Mutating an antibody Fv against a DUF211 protein

The target is a DUF211 domain-containing protein from Pseudomonadota: MIKLTRLVLDVLKPHQPNSYAFATRLAEVKPGLVVNLMVVEMDEHTHTIQLEIVGSDIPLDEIEDAINELGGSLHSIDEVQVENTTDDSSVGDA

The starting antibody Fv is: VH: QVQLVQSGAEVKKPGASVKVSCKAFGYTFTSYGMHWVRQAPGQGLEWVGPINLRYGYTNYAQKFQGRVTMTRDTSISTAYMELSRLRSDDTAVYYCARQDIKHKYFGIWGQGTMVTVSS VL: DIQMTQSPSSVSASVGDRVTIACRASESIDKNLNWYQQRPGKAPQLLIYAASTLASGVPSRFSGSGSGTDFTLTINSLQPEDFATYYCQQTYDGFLTFGGGTKLEIK

Computed backbone of the complex, before any changes:
Amino acid sequence: MIKLTRLVLDVLKPHQPNSYAFATRLAEVKPGLVVNLMVVEMDEHTHTIQLEIVGSDIPLDEIEDAINELGGSLHSIDEVQVENTTDDSSVGDA
Amino acid sequence: QVQLVQSGAEVKKPGASVKVSCKAFGYTFTSYGMHWVRQAPGQGLEWVGPINLRYGYTNYAQKFQGRVTMTRDTSISTAYMELSRLRSDDTAVYYCARQDIKHKYFGIWGQGTMVTVSS
Amino acid sequence: DIQMTQSPSSVSASVGDRVTIACRASESIDKNLNWYQQRPGKAPQLLIYAASTLASGVPSRFSGSGSGTDFTLTINSLQPEDFATYYCQQTYDGFLTFGGGTKLEIK
Repeated sequence: MIKLTRLVLDVLKPHQPNSYAFATRLAEVKPGLVVNLMVVEMDEHTHTIQLEIVGSDIPLDEIEDAINELGGSLHSIDEVQVENTTDDSSVGDA
Repeated sequence: QVQLVQSGAEVKKPGASVKVSCKAFGYTFTSYGMHWVRQAPGQGLEWVGPINLRYGYTNYAQKFQGRVTMTRDTSISTAYMELSRLRSDDTAVYYCARQDIKHKYFGIWGQGTMVTVSS
Repeated sequence: DIQMTQSPSSVSASVGDRVTIACRASESIDKNLNWYQQRPGKAPQLLIYAASTLASGVPSRFSGSGSGTDFTLTINSLQPEDFATYYCQQTYDGFLTFGGGTKLEIK
């Protein structure tokens, strides 16, 4: 099963919410997410930020929706990490 | 049916304040962003700013910073925009508009509220 | 702030004509551009988002094109109901700025 485990995103963020609140709201999309936010550039009205999101099964669609809801603009997906997991099977249960 | 219903027209004197309401029907109010847009008579559309209905974050256009306050009451699915220290060039139709979940477009608009500022 | 310039400010045309309306951004906005139609006395309605994607229920005679700074809205075979004002809107930086509008009038 293919799972998305790490994303690096280039986002233009308005000055509100602040960086702590922005990262917090993204982490709340799903339990187990780790969100790291780095400010790359500050303009009068917006910040260019880099978001690193790590998890066991990152819901990319919901992350994008949350960025949109918070007033952010996703400009690019710069890094993607996926994992292929194998199902456990138990022949003895049959 | 999905719709936004705004409060009725207002006539105000310069220096007063006005508070326009926008009540949502037919959808989950807090799942969508809400924006306010105004249009002076014979003029174009002017974006005022958004309110995040779940968390209350706002990001007003600089022209309105310090005079506009956007709020919401989630218990009655109603957003508000208050504009203070009114002057004659604030005369306009004020719209609320719902932002799409996926994209930054306004697919649902209120009918508009005419605010007239005259002495 | 990203400035949006529409041209022309007004255009006269006849039913059946092909009309193009231009919108220029002061800096690159990639494809983050919407078009709205506003009929007299009515709220605006979405026509096109992401520069070229037609909104649900919009007739195929409308099309959008462009990327970066230069965008066009094209109406093929103009119909009586198309006489309205058209606005572009940038969505790149979260400030959702509108162009000045283009009024399409019957000749």

The site combines helical residues, including R25, D65 and N68 to L70, with strand residues L12, P14, T46, S73 and H75 and the neighbouring loops. Target residues have no prefix, while H: and L: mark the antibody's heavy and light chains, each numbered sequentially. All structures and effects on binding described here are computed predictions, not laboratory measurements. Each mutant is made from and compared with the incumbent, the best design so far.

What does H:I101→G/L:Y92→F do? It scores far below the starting design. In CDR-H3, H:I101 rests against D65, and in CDR-L3, L:Y92 packs and hydrogen-bonds with H75. The mutant loses an aliphatic side chain and a hydroxyl, and cannot be placed reliably on the target, so its contacts are unknown.

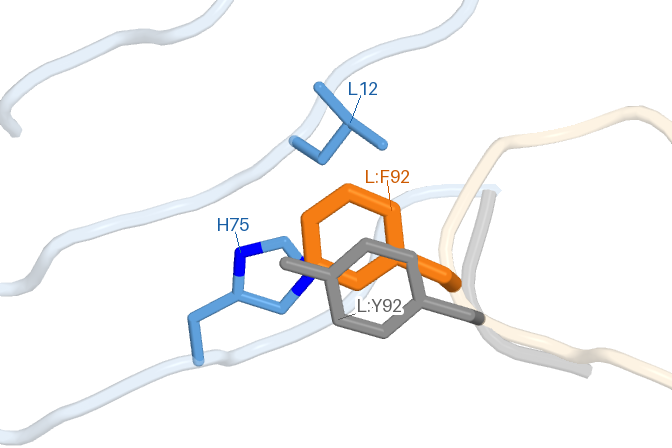
L:Y92→F near L12 and H75, with the old side chain gray, the new one orange and target residues blue. In every panel, a dashed line is a polar contact in that particular model; the discussion ignores those that don't recur across predictions.

How does H:Y55→D/H:Q99→K fare? The pair is predicted to be very damaging. H:Y55 in CDR-H2 lies against R25 and L70, while H:Q99 in CDR-H3 hydrogen-bonds to N68. No trustworthy complex emerges, perhaps because charged groups suit these neutral contacts poorly.

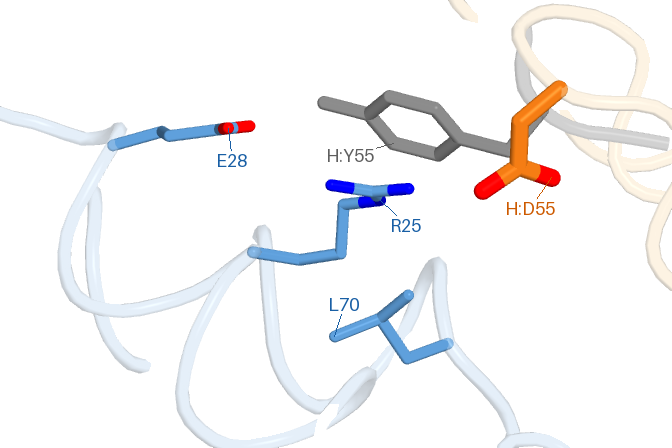
H:Y55→D laid onto the incumbent's pose, beside R25, E28 and L70.

What about H:K102→S/L:F95→I? This mutant scores far below the incumbent, with its position on the target uncertain. Serine cannot reproduce the salt bridges from H:K102 to D61 and D65, and isoleucine lacks the flat ring that L:F95 sets against H45 and T46. Either loss could matter.

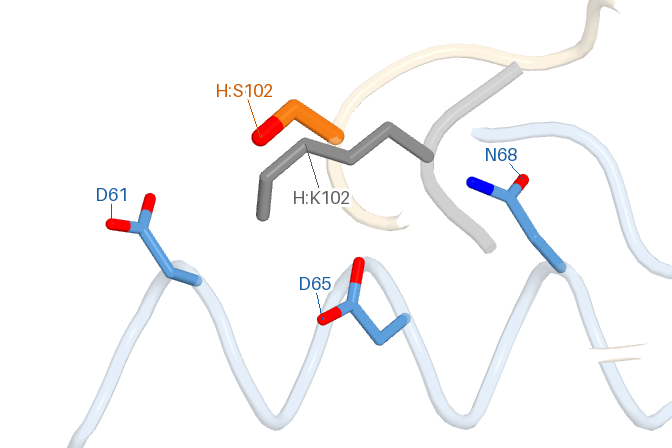
H:K102→S with D61, D65 and N68.

What follows from H:H103→N/L:D93→S? It is predicted to be advantageous and becomes the incumbent. H:H103 only grazes N68, and asparagine makes no lasting contact; L:D93 brushes L12, T46 and S73, and serine just L12 and S73. Nearby, H:I101 gains packing on E69, and H:K104 packs on N68 and bonds to S73, though several hydrogen bonds to N68 disappear. The benefit may be indirect, and neither mutation can be credited alone.

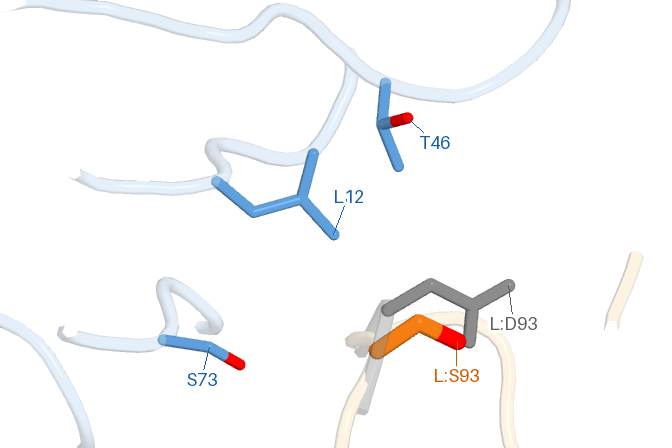
L:D93→S beside L12, T46 and S73.

Where does H:R54→N/H:N59→D rank? It scores far below the incumbent and yields no dependable binding geometry. In CDR-H2, it removes the salt bridge from H:R54 to E69 and puts a charge where H:N59 meets P14 and Q16. Aspartate also lacks the amide donor that probably serves the bond to the Q16 backbone.

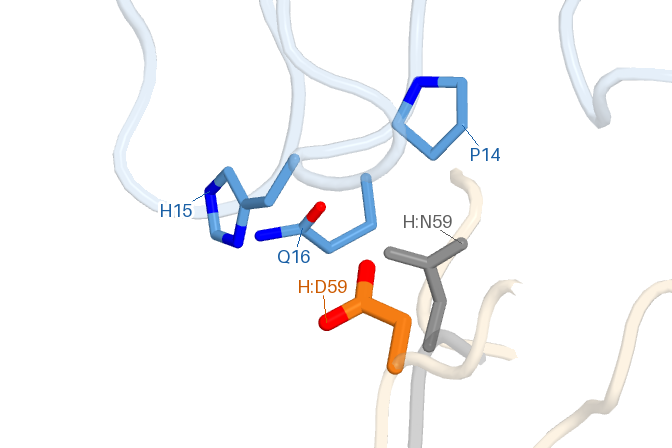
H:N59→D next to P14, H15 and Q16.

What is the effect of H:Y57→M/H:K104→Y? It is predicted to be severely damaging. H:Y57 covers P17 and L70 and hydrogen-bonds to R25, a bond methionine is ill equipped to make. H:K104 lies along N68 and bonds to G72 and S73, where a rigid ring may fit badly. The mutant's own contacts cannot be assigned with confidence.

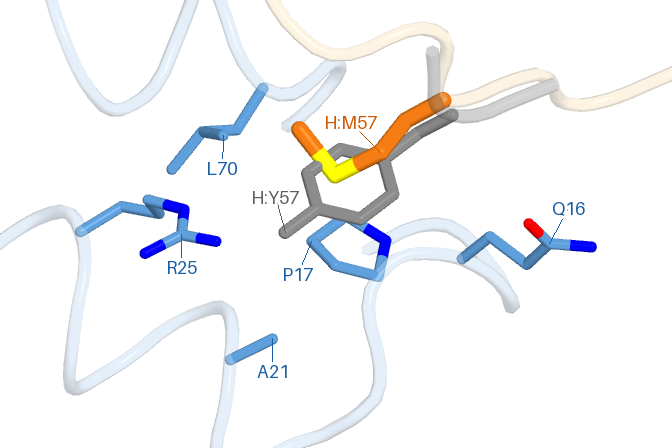
H:Y57→M overlaid on the incumbent's pose, among Q16, P17, A21, R25 and L70.

How does L:Y92→S/L:S93→T compare? It scores far below the incumbent, without a reliable docked structure. Serine removes the ring lying on H75, while threonine adds a branch where L:S93 skims L12 and S73. Since L:Y92 also holds S73 and H75 through its backbone, a disturbed loop shape is one possible cause.

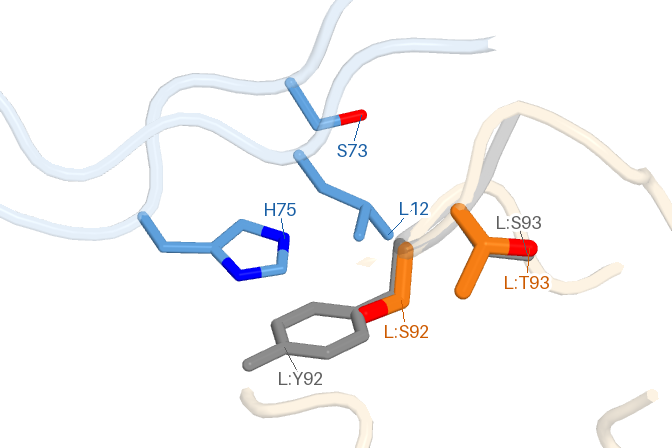
L:Y92→S/L:S93→T laid onto the incumbent's pose, with L12, S73 and H75.

What happens with L:G94→P? The mutation scores above the incumbent and is carried forward. Glycine hardly reaches G71 and S73, whereas proline packs against L12, P14 and T46. Its ring probably fills this largely nonpolar patch and may also stiffen CDR-L3. In addition, L:F95 gains packing on T46, and H:K104 a hydrogen bond to N68.

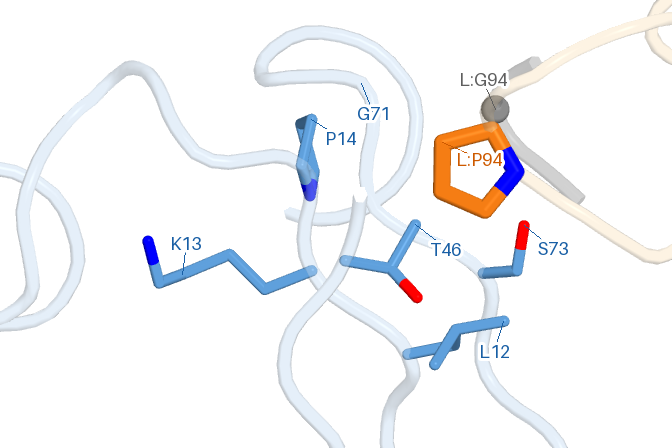
L:G94→P among L12, K13, P14, T46, G71 and S73.

And H:S31→G/L:Y92→F? The pair is predicted to be tolerated, scoring about level, so the incumbent stays. Neither residue at H:31 in CDR-H1 holds a steady contact. Phenylalanine at L:92 keeps the backbone bonds and the packing on H75, suggesting that the hydroxyl's bond to H75 is dispensable.

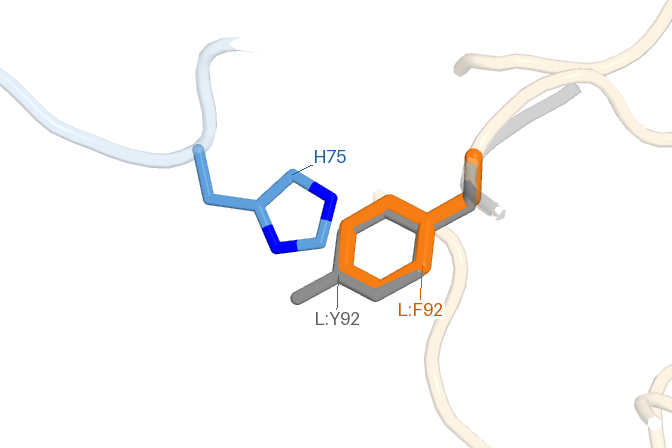
L:Y92→F beside H75.

What does H:N52→H/H:Y57→V bring? It is predicted to be very damaging. H:N52 hydrogen-bonds to the E69 backbone, whereas histidine merely leans on E69 and L70. Valine at H:57 retains Q16 and P17 but loses L70 and the bond to R25, and H:I101 loses its packing on E69. Both the missing bonds and valine's short reach may contribute.

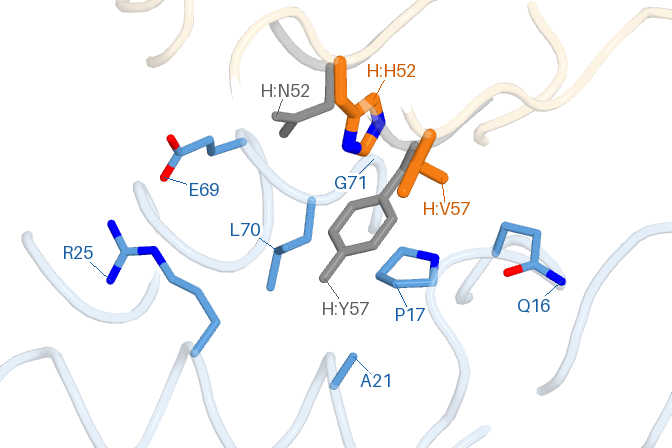
H:N52→H/H:Y57→V with Q16, P17, R25, E69 and L70.

How does H:G33→N/L:S93→D turn out? It is predicted to be advantageous and takes over as incumbent. Glycine at H:33 has no stable contact, but asparagine reaches from CDR-H1 to hydrogen-bond with the E69 backbone. L:93 returns to aspartate and remains peripheral. The backbones of H:T58 and H:K102 gain bonds to Q16 and N68 respectively, and L:P94 now meets S73, while H:K104 loses its bond to N68. The new amide is a plausible cause, though it is not tested alone.

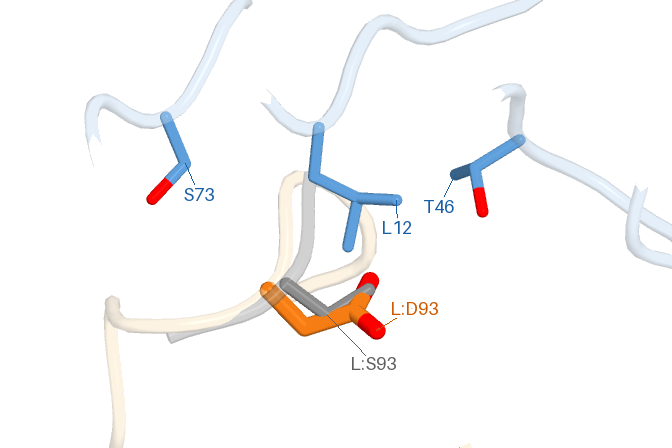
L:S93→D near L12, T46 and S73.

What comes of H:Y55→V/L:F95→Y? It scores far below the incumbent. Valine gives up the packing on R25 and L70, H:Y57 loses its hold on Q16 and R25, and H:R54 ends up near the likewise positive R25. Tyrosine at L:95 keeps its packing and adds a bond to the H45 backbone, so the trouble more likely lies in CDR-H2.

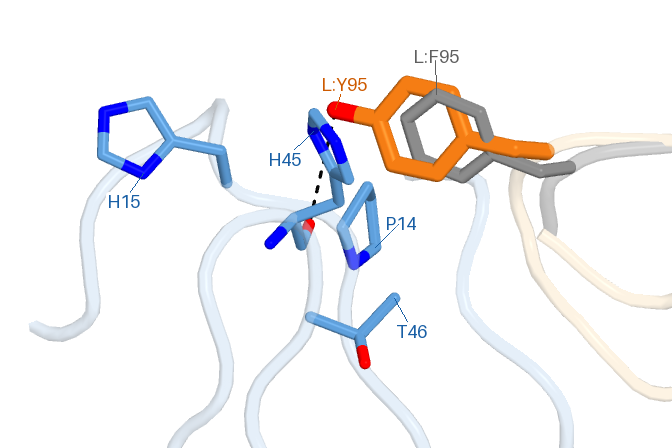
L:F95→Y with P14, H15, H45 and T46.

Where does H:K104→L/L:Y92→F land? It scores far below the incumbent, and no credible complex is modelled. Leucine cannot make lysine's hydrogen bonds to S73 and the G72 backbone. Because L:Y92→F is tolerated in an earlier pairing, losing the lysine is the likelier cause.

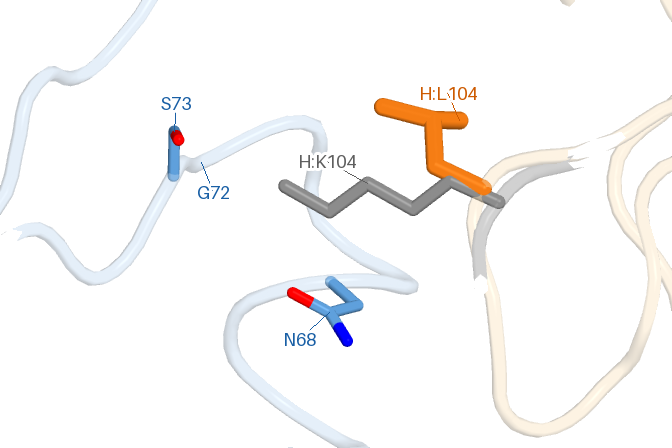
H:K104→L overlaid on the incumbent's pose, beside N68, G72 and S73.

How about L:D93→V/L:F95→Y? This mutant is predicted to be tolerated but does not displace the incumbent. Valine packs on L12, which aspartate only brushes, and tyrosine keeps H45 but not T46. Framework residue H:Q62 gains a hydrogen bond to E44, while some contacts with N68, S73 and H75 lapse. Gains and losses appear to cancel.

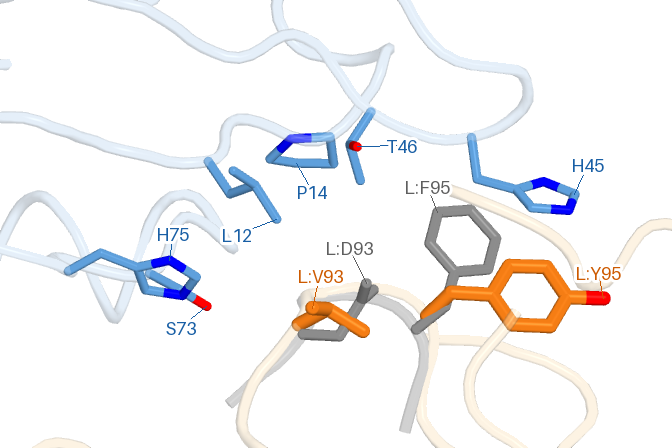
L:D93→V/L:F95→Y among L12, P14, H45, T46, S73 and H75.

What results from H:Y57→E/L:D93→F? It is predicted to be severely damaging, leaving the binding mode unresolved. Glutamate could in principle pair with R25, but lacks the ring that spans Q16, P17 and L70. Phenylalanine may also be too bulky where L:D93 skims L12 and T46.

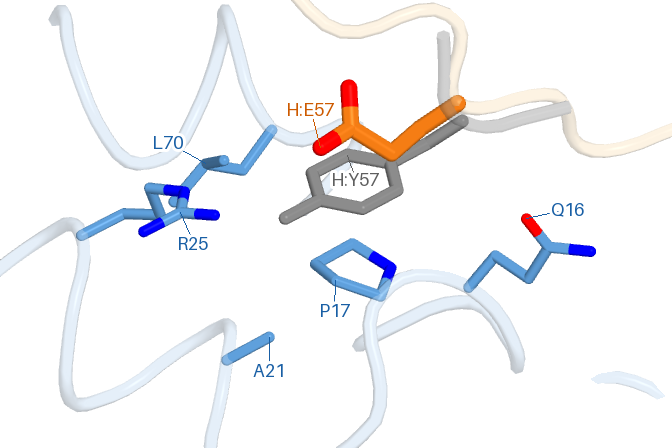
H:Y57→E laid onto the incumbent's pose, with Q16, P17, A21, R25 and L70.

How does H:T30→V/H:I101→E perform? It scores below the incumbent. H:30 only grazes E69 either way. Glutamate at H:101 keeps the backbone bond to N68 but trades packing on D65 and E69 for a negative charge beside D65. Repulsion probably contributes, although neighbouring bonds to N68 also rearrange and H:K104 loses its bond to S73.

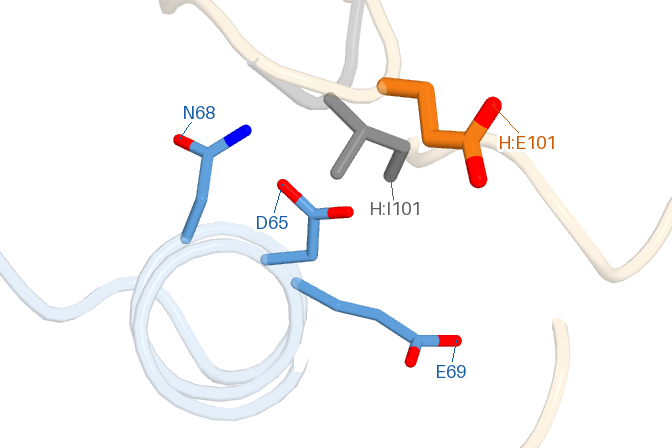
H:I101→E next to D65, N68 and E69.

What does L:Y92→S/L:D93→V do? It scores about level with the incumbent, which stays. Serine loses the side-chain contacts with H75 yet keeps the backbone bonds to S73 and H75. Valine's new packing on L12 may compensate, though L:P94 and L:F95 shed some contact. Serine's much poorer showing beside threonine, before L:P94 is present, suggests that its effect depends on the surrounding loop.

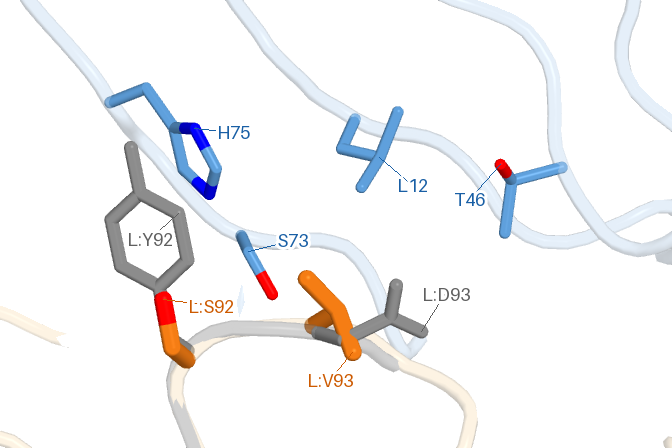
L:Y92→S/L:D93→V beside L12, T46, S73 and H75.

What happens with H:Y55→L/H:K102→R? It is predicted to be very damaging. Arginine forms salt bridges with D61 and D65, where lysine pairs only with D65. Leucine, however, leaves R25 and scarcely reaches L70; H:Y57 again loses Q16 and R25, and H:R54 approaches R25. The resemblance to H:Y55→V points to the missing tyrosine.

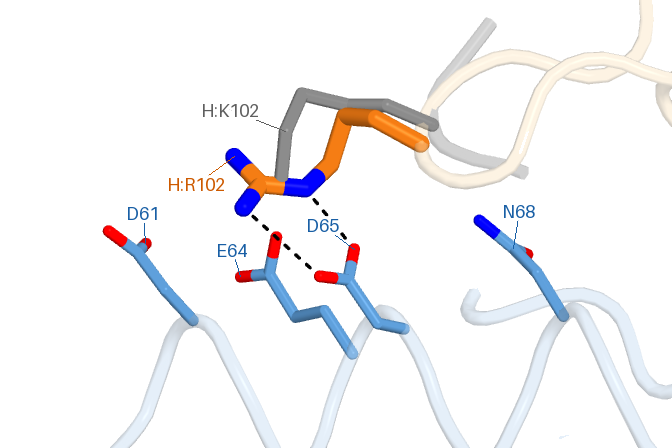
H:K102→R with D61, E64, D65 and N68.

The best design overall carries H:G33→N/H:H103→N/L:G94→P and scores far above the start, with a confidently predicted interface: VH: QVQLVQSGAEVKKPGASVKVSCKAFGYTFTSYNMHWVRQAPGQGLEWVGPINLRYGYTNYAQKFQGRVTMTRDTSISTAYMELSRLRSDDTAVYYCARQDIKNKYFGIWGQGTMVTVSS VL: DIQMTQSPSSVSASVGDRVTIACRASESIDKNLNWYQQRPGKAPQLLIYAASTLASGVPSRFSGSGSGTDFTLTINSLQPEDFATYYCQQTYDPFLTFGGGTKLEIK

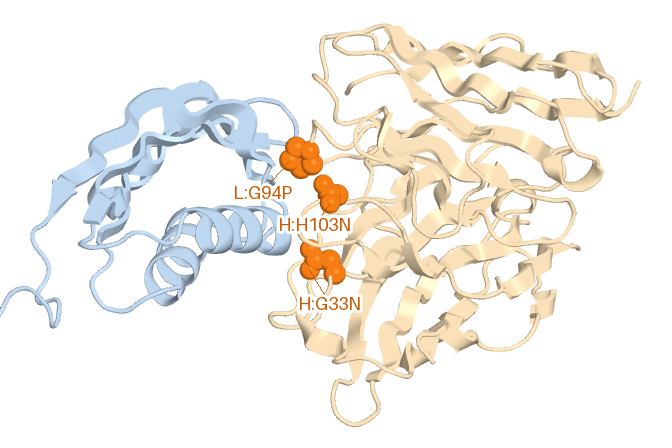
The whole final complex, with the target pale blue, the binder pale orange and side chains that differ from the start as orange spheres.

Against this target, the predictions favor tyrosines at H:55 and H:57 to cover R25 and L70, asparagines at H:33 and H:52 to bond with the E69 backbone, and a neutral amide at H:59 beside Q16. Along the acidic helix they favor positive residues at H:54 and H:102, facing E69 and D65, with nonpolar isoleucine at H:101. Lysine at H:104 supplies the bonds to G72 and S73. Most of these preferences are inferred from paired mutations.

In CDR-L3, they favor proline at L:94 against L12, P14 and T46, the only mutation tested alone, along with an aromatic ring at L:95 and intact backbone bonds from L:92. The side chains at L:92 and L:93 allow some variety, depending on their neighbours. The changes to avoid, by these predictions, are nonaromatic replacements for the CDR-H2 tyrosines, a negative charge beside D65, and a hydrophobic or aromatic residue at H:104.